# Designing a minibinder for a YbaB/EbfC family protein

The target is a YbaB/EbfC family nucleoid-associated protein from Crocinitomicaceae.

Target sequence: MNQKMFGFDQKAMMLQMQQALEESKNRLEQAVVSGESGGGLVCIELNGNRKLKSLTINTPIQTMEKEDLEDLLAIALERALEKANALNDQEVSSSARQFIPGL

Starting binder: SQEEAEQNLVIYQFWVDAARAGGKDVEEVERLLEEYRRAVRSGASRREIEAAYRRYHRELIRVYNQ

The predicted pose of the binder on its target:
Amino acid sequence: MNQKMFGFDQKAMMLQMQQALEESKNRLEQAVVSGESGGGLVCIELNGNRKLKSLTINTPIQTMEKEDLEDLLAIALERALEKANALNDQEVSSSARQFIPGL
Amino acid sequence: SQEEAEQNLVIYQFWVDAARAGGKDVEEVERLLEEYRRAVRSGASRREIEAAYRRYHRELIRVYNQ
Repeated sequence: MNQKMFGFDQKAMMLQMQQALEESKNRLEQAVVSGESGGGLVCIELNGNRKLKSLTINTPIQTMEKEDLEDLLAIALERALEKANALNDQEVSSSARQFIPGL
Repeated sequence: SQEEAEQNLVIYQFWVDAARAGGKDVEEVERLLEEYRRAVRSGASRREIEAAYRRYHRELIRVYNQ
């Protein structure tokens, strides 16, 4: 397959791919997903790069056992991470797709 | 040239890695990329290298359409 006739075109494609990956990282930085537990008692928001955006506990914590709160936090985080991972994976694959001849 | 072929290998590996990150089954396309890599690095004929690339590319398309 003759994608390129010139050697410098390969370097240009590498730069374009690096720029597309950086743009993907920036889009992921702005995208927010959430994980909830306890029917909404705990809500954790992450961005697509898995950075914490917010943590909300929607009840007075004095009414909760420590172990129950820790369990709800863990569940909310696991759910938020699952969503952030899925978003990240789709973004990276979508960005690469534009550089593949025949797609 | 050999330098161009090596630079292409970086691109081809990236396409596989991105598909893997996207949750695709890349086992066969990774194997075909390794066959292409060996053909390039062993100095196989242009025809052999092009044939190896076509097999890799066909599988890559299939993976991205999963």

Every structure and binding effect described here, however plausible, is computed rather than measured.

1. What does W15Q + A18G + Y64W do, when Trp15 meets target Phe99–Pro101, Ala18 grazes target Val92, and Tyr64 lies against target Arg97, Ile100 and Leu103? The variant scores above the start and is carried forward. Gln15 hydrogen-bonds to the target's Phe99 backbone, and the broader Trp64 also reaches target Ser93 and Ala96. Either may help, though hydrogen bonds to target Arg97 disappear.

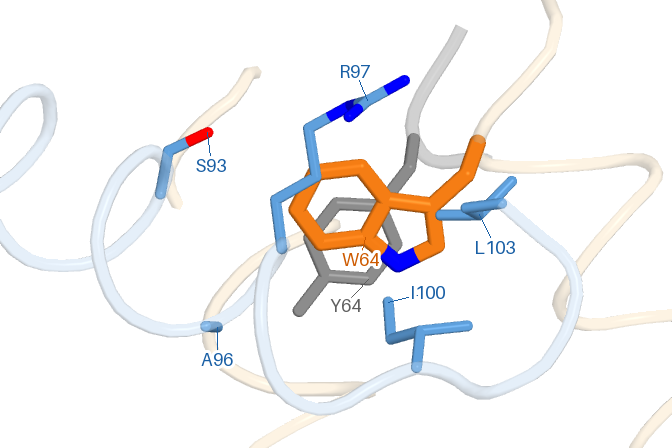
Y64W beside target Ser93, Ala96, Arg97, Ile100 and Leu103, with the old side chain gray, the new orange and the target blue. Each close-up shows one of several predicted models, with close polar atoms joined by dashes; the description keeps to bonds found in a majority of the models.

2. How does E4F + F14L + I61V fare? Glu4's backbone hydrogen-bonds to target Gln10, Phe14 sits among target Met17, Leu21, Ser95, Ala96 and Phe99, and Ile61 meets target Leu103. The variant ranks far worse. Phe4 finds target Phe6, but Leu14 loses target Ser95 and Phe99, and Val61 only brushes the target. The smaller side chains probably underfill these hydrophobic sites.

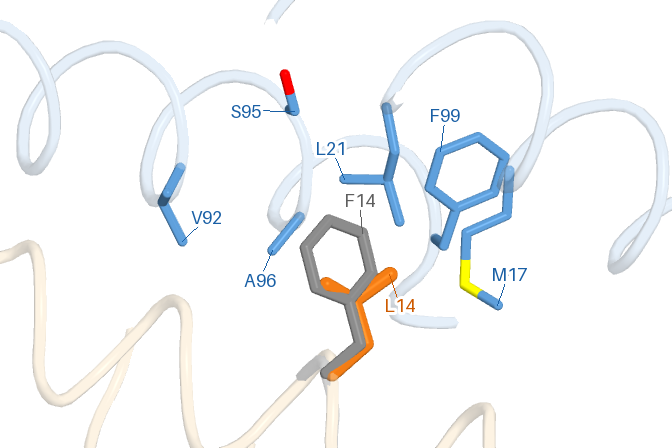
F14L among target Met17, Leu21, Ala96 and Phe99.

3. What follows from I11P + F14A + A21V, where Ile11 touches target Met13, Met14 and Met17, Phe14 lies beside target Leu21, and Ala21 meets target Asp89 and Val92? A large loss is predicted, with no dependable model of the complex. Alanine removes the ring, and proline may distort the first helix.

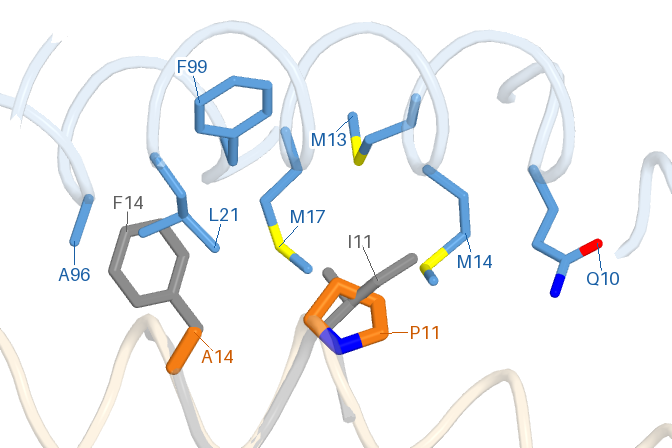
I11P + F14A overlaid on the earlier pose, near target Met13, Met17 and Leu21.

4. And E4D + R46K + E50M? Glu4 bonds to target Gln10, Arg46 has no stable partner, and Glu50 touches target Phe6. The variant scores far below the best design so far, and its placement is uncertain. The contacts do not explain so large a drop from mostly conservative substitutions.

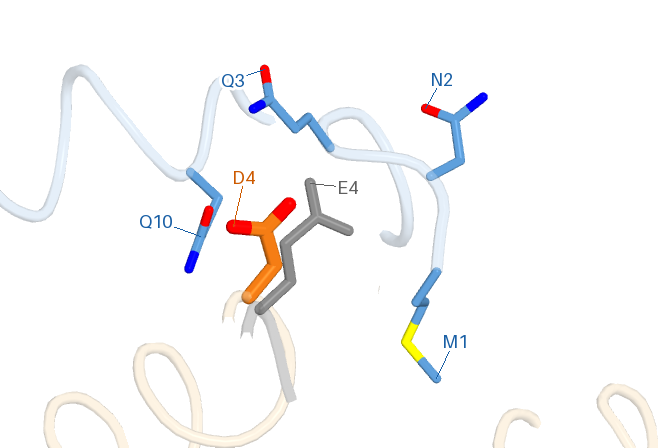
E4D overlaid on the earlier pose, near target Gln3 and Gln10.

5. What of E4T + Q15Y + H57V, which replaces residues hydrogen-bonded to target Gln10 and the target backbone at Phe99 and Pro101, respectively? It is predicted to weaken binding greatly, and no reliable pose emerges. Valine cannot hydrogen-bond through its side chain, and tyrosine is unlikely to reproduce glutamine's geometry.

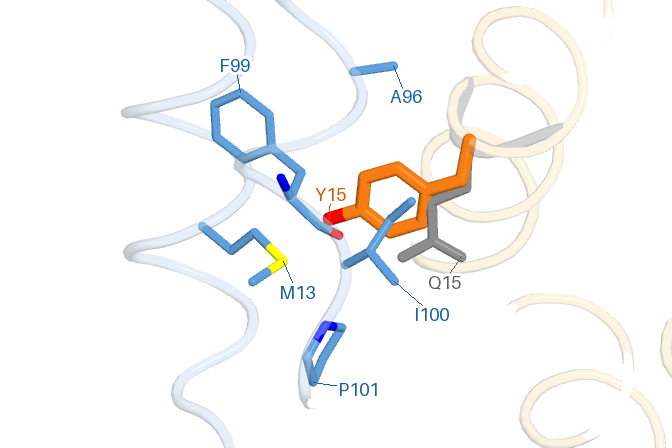
Q15Y overlaid on the earlier pose, near target Phe99, Ile100 and Pro101.

6. Where does E4S + G18W + R46Y land? Glu4 bonds to target Gln10, Gly18 skims target Val92, Ser93 and Ala96, and Arg46 lacks a partner. It ranks far worse, without a trustworthy pose. Tryptophan may be too bulky where the two helices pass so closely.

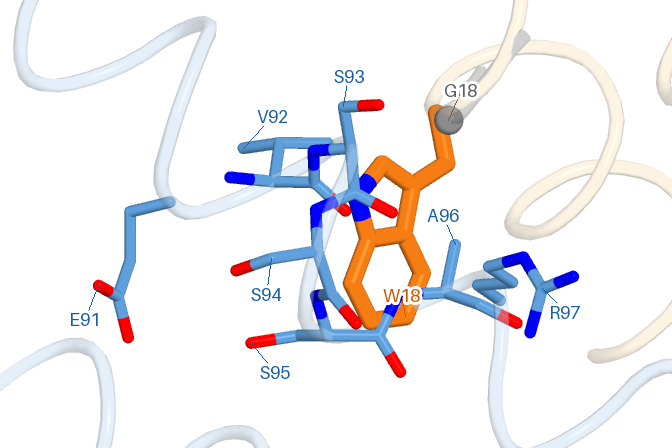
G18W overlaid on the earlier pose, near target Val92, Ser93 and Ala96.

7. How about N8K + A21Q + I61S, with Asn8 grazing target Phe6 and Gln10, Ala21 against target Val92, and Ile61 against target Leu103? The prediction is a large loss, and the binder cannot be placed reliably. Polar replacements at 21 and 61 probably suit their hydrophobic neighbors poorly.

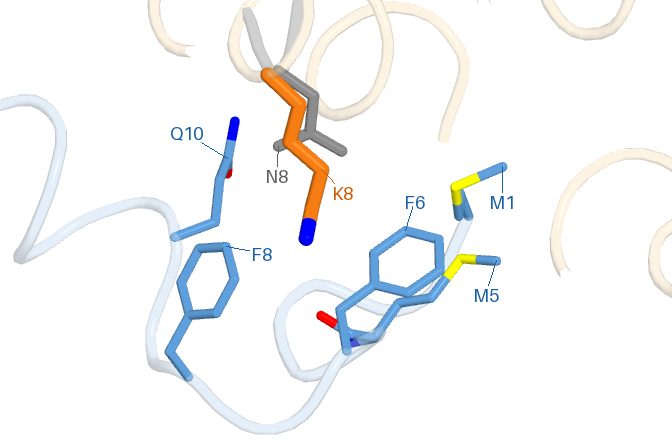
N8K overlaid on the earlier pose, near target Phe6, Phe8 and Gln10.

8. What happens with G18S + E50T + W64F? Gly18 skims target Ala96, Glu50 touches target Phe6, and Trp64 stretches from target Ser93 to Leu103. The variant scores far below the best design so far, its pose unresolved. Serine may crowd a tight spot, while phenylalanine offers less surface than tryptophan.

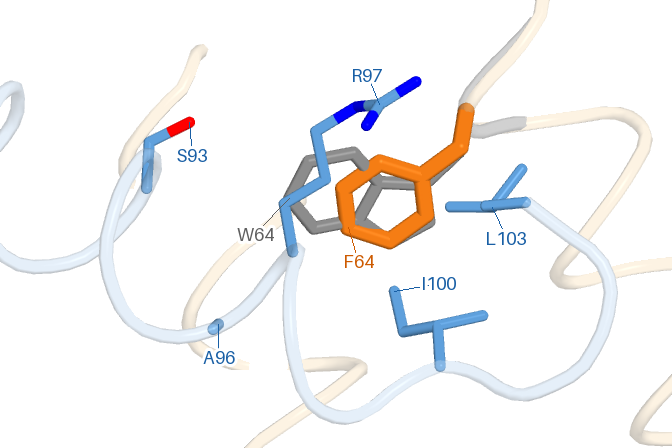
W64F overlaid on the earlier pose, near target Arg97, Ile100 and Leu103.

9. What does Q7L + V10P + R58A bring? Gln7 hydrogen-bonds to target Gln10 and touches target Met14, Val10 grazes target Met17, and Arg58 has no stable contact. It ranks better and becomes the best design so far. Leu7 rests against target Gln10 and Lys11, and Pro10 against target Met14, while Ala58 stays uninvolved. Nonpolar contact plausibly outweighs the lost hydrogen bond.

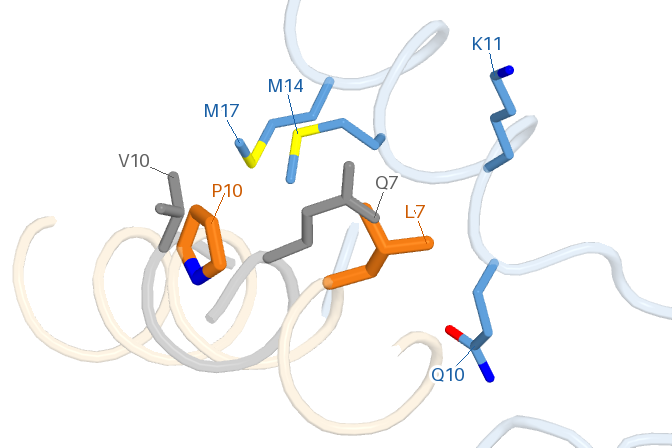
Q7L + V10P beside target Gln10, Lys11, Met14 and Met17.

10. And I11M + Q15E + E50N, when Ile11 meets the target's methionines, Gln15 bonds to the target's Phe99 backbone, and Glu50 now lacks a partner? Binding is predicted to weaken sharply, with no dependable pose. Charged glutamate cannot donate a hydrogen bond as glutamine can, which may be the cost.

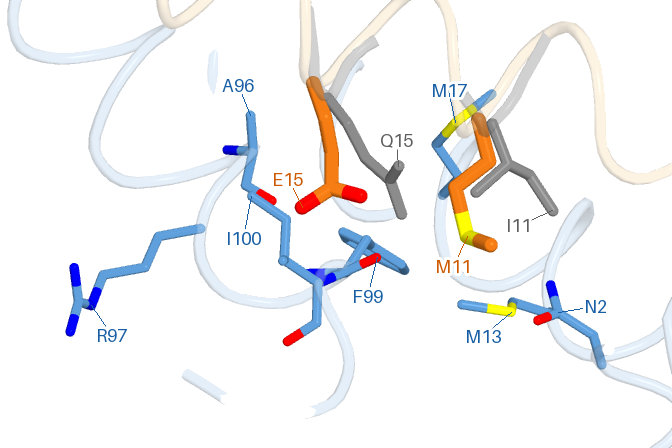
I11M + Q15E overlaid on the earlier pose, near target Met13, Met17 and Phe99.

11. How does N8S + R46L + L60H compare? Asn8 brushes target Gln10, Arg46 makes no lasting contact, and Leu60 lies against target Ile100. It ranks far worse, and the complex is uncertain. Polar histidine is probably a poorer partner for isoleucine than leucine is.

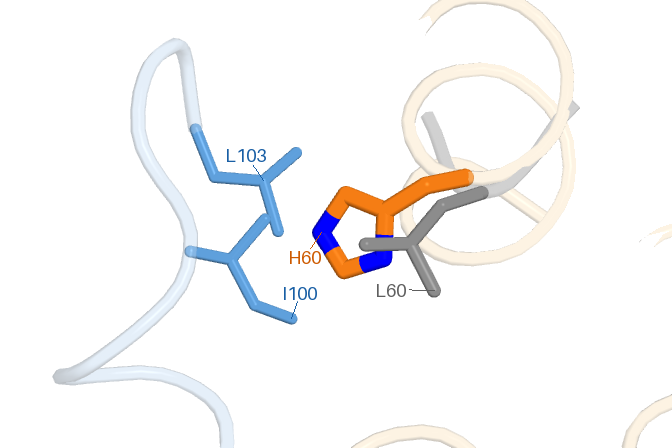
L60H overlaid on the earlier pose, near target Ile100 and Leu103.

12. What comes of F14L + Y36V + I49M, where only Phe14 steadily touches the target, around its Met17, Leu21 and Phe99? The result is a predicted loss. Leu14 keeps most neighbors but misses target Ser95. This second setback with leucine suggests the ring fits better, although the other substitutions could disturb the binder's fold.

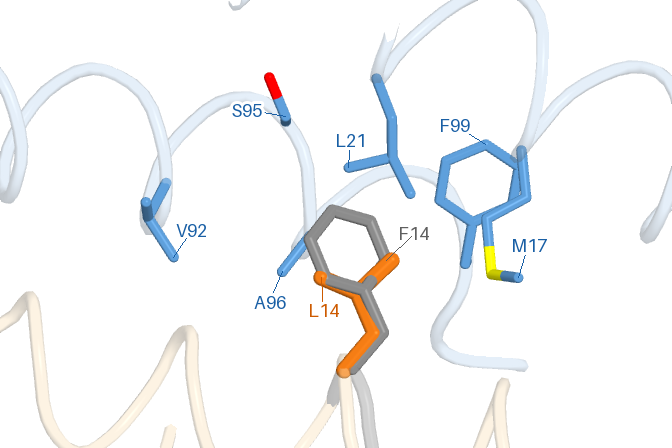
F14L beside target Met17, Leu21, Ser95 and Phe99.

13. What about N8A + Y12F + D17E? Asn8 brushes target Gln10, Tyr12 has no stable partner, and Asp17 grazes target Val92. A gain is predicted, making this the best design so far. Ala8 meets target Phe6, Phe12 meets target Phe6 and Phe8, and Glu17 still only grazes. Shedding polar groups likely lets the target's aromatic loop settle against the binder.

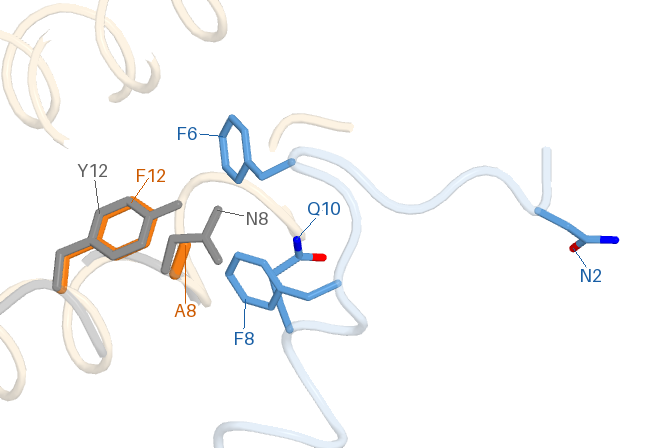
N8A + Y12F beside target Phe6, Phe8 and Gln10.

14. How does E4L + L7I + L60K do, given that Glu4 touches target Met5 and Gln10, Leu7 target Lys11, and Leu60 target Ile100? It scores far below the best design so far, with no credible placement. A charge beside target Ile100 is a likely liability.

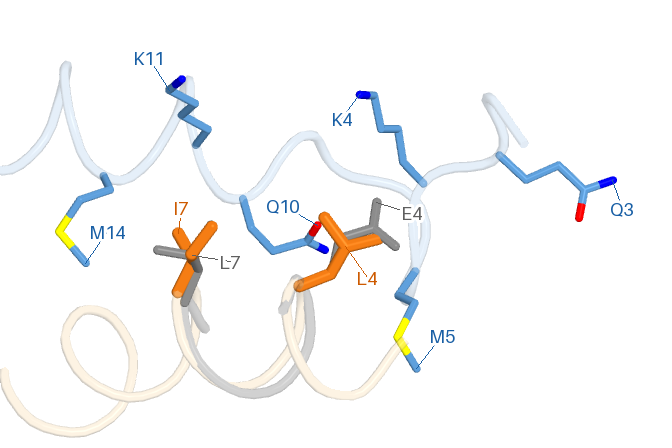
E4L + L7I overlaid on the earlier pose, near target Met5, Gln10 and Lys11.

15. And A8P + F12H + L60Q, replacing two partners of target Phe6 and one of target Ile100? The variant ranks worse. The binder adopts a different pose, in which none of the new residues holds a contact. Losing hydrophobic surface at both sites may explain the move.

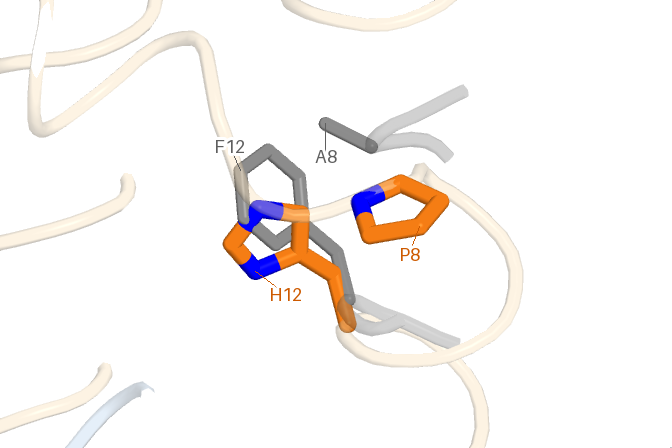
F12H + A8P with the old and new binders superimposed and no target residues drawn.

16. What results from F12L + I49H + H57N? Phe12 and Ile49 both touch target Phe6, and His57 bonds to the target's Pro101 backbone. It is predicted to weaken binding. Leu12 only brushes target Phe8, and His49 and Asn57 make no lasting contact. The lost ring contacts and hydrogen bond could both matter.

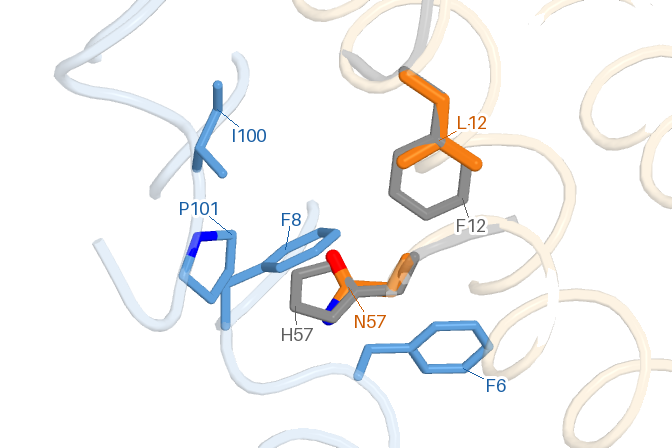
F12L + H57N near target Phe6, Phe8, Ile100 and Pro101.

17. Where does F12P + F14H + Q15N leave things, with Phe12 against target Phe6 and Phe8, Phe14 against target Leu21, and Gln15 bonded to target Phe99? A large loss is predicted, and no pose is reliable. Two hydrophobic rings go, and asparagine may be too short to reach the target backbone.

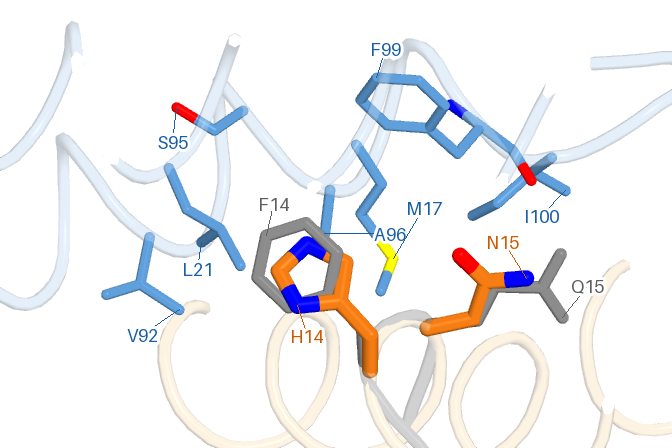
F14H + Q15N overlaid on the earlier pose, near target Met17, Leu21 and Phe99.

18. What does Q15M + I61V + W64L do? Gln15 bonds to target Phe99, Ile61 meets target Leu103, and Trp64 covers target Arg97, Ile100 and Leu103. It ranks far worse. Met15 keeps contact without the hydrogen bond, Val61 loses target Leu103, and Leu64 loses target Arg97. Together these probably loosen the hold on the target's C-terminal end.

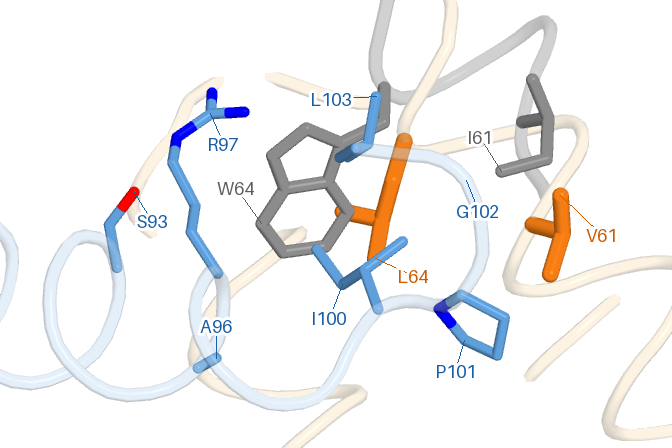
W64L + I61V near target Arg97, Ile100, Pro101 and Leu103.

19. How does L7F + I11F + A21P fare, where Leu7 touches target Lys11, Ile11 target Gln10 and three methionines, and Ala21 target Asp89 and Val92? It scores far below the best design so far, with an uncertain pose. The rings may crowd the target's helix, and proline may disrupt the binder's.

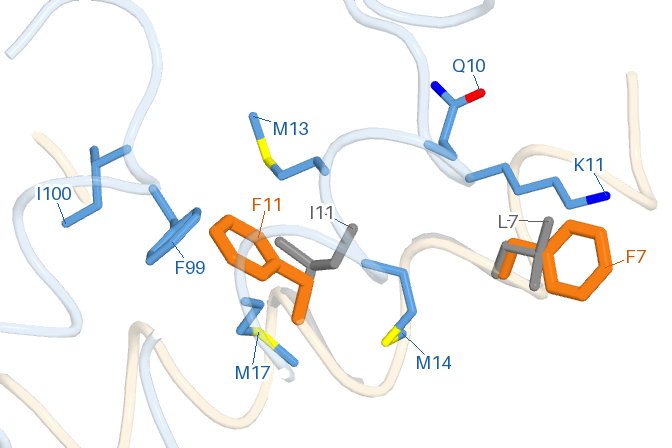
I11F + L7F overlaid on the earlier pose, near target Lys11, Met13, Met14 and Met17.

The best design overall is variant 13, which keeps the substitutions of variants 1 and 9. It ranks far better than the start, and its interface is predicted with confidence.

Final binder: SQEEAELALPIFQFQVEGARAGGKDVEEVERLLEEYRRAVRSGASRREIEAAYRRYHAELIRVWNQ

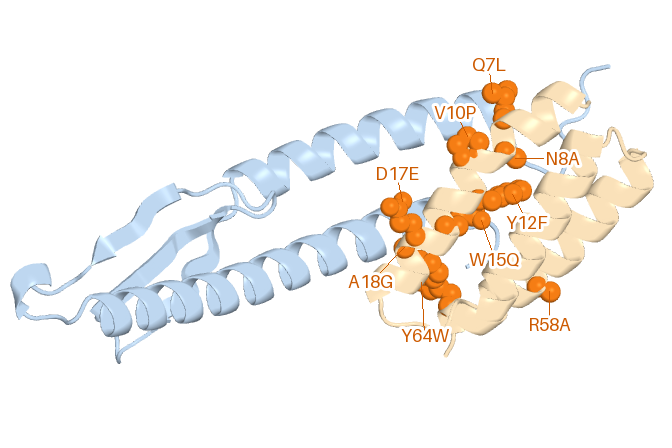
The final complex, with the target pale blue, the binder pale orange and side chains that differ from the start as orange spheres.

Because substitutions always came in threes, preferences at single positions remain inferences. The predictions favor hydrophobic cover in three places. Against the target's helix from Gln10 to Leu21, they favor binder Leu7, Pro10, Ile11 and the ring of Phe14, which also reaches target Ala96 and Phe99. Around target Phe6 and Phe8, they favor a small Ala8 and an aromatic Phe12, supported by Tyr36, Ile49 and Tyr53. At target Ile100 and Leu103, they favor Leu60, Ile61 and a broad Trp64.

They also favor binder Gln15 and His57 for hydrogen bonds to the target backbone, and small residues at 18 and 21 beside target Val92. They disfavor shrinking binder positions 12, 14, 61 or 64, placing polar or charged groups at 60, adding bulk at 18 or 21, and giving up either of those hydrogen bonds.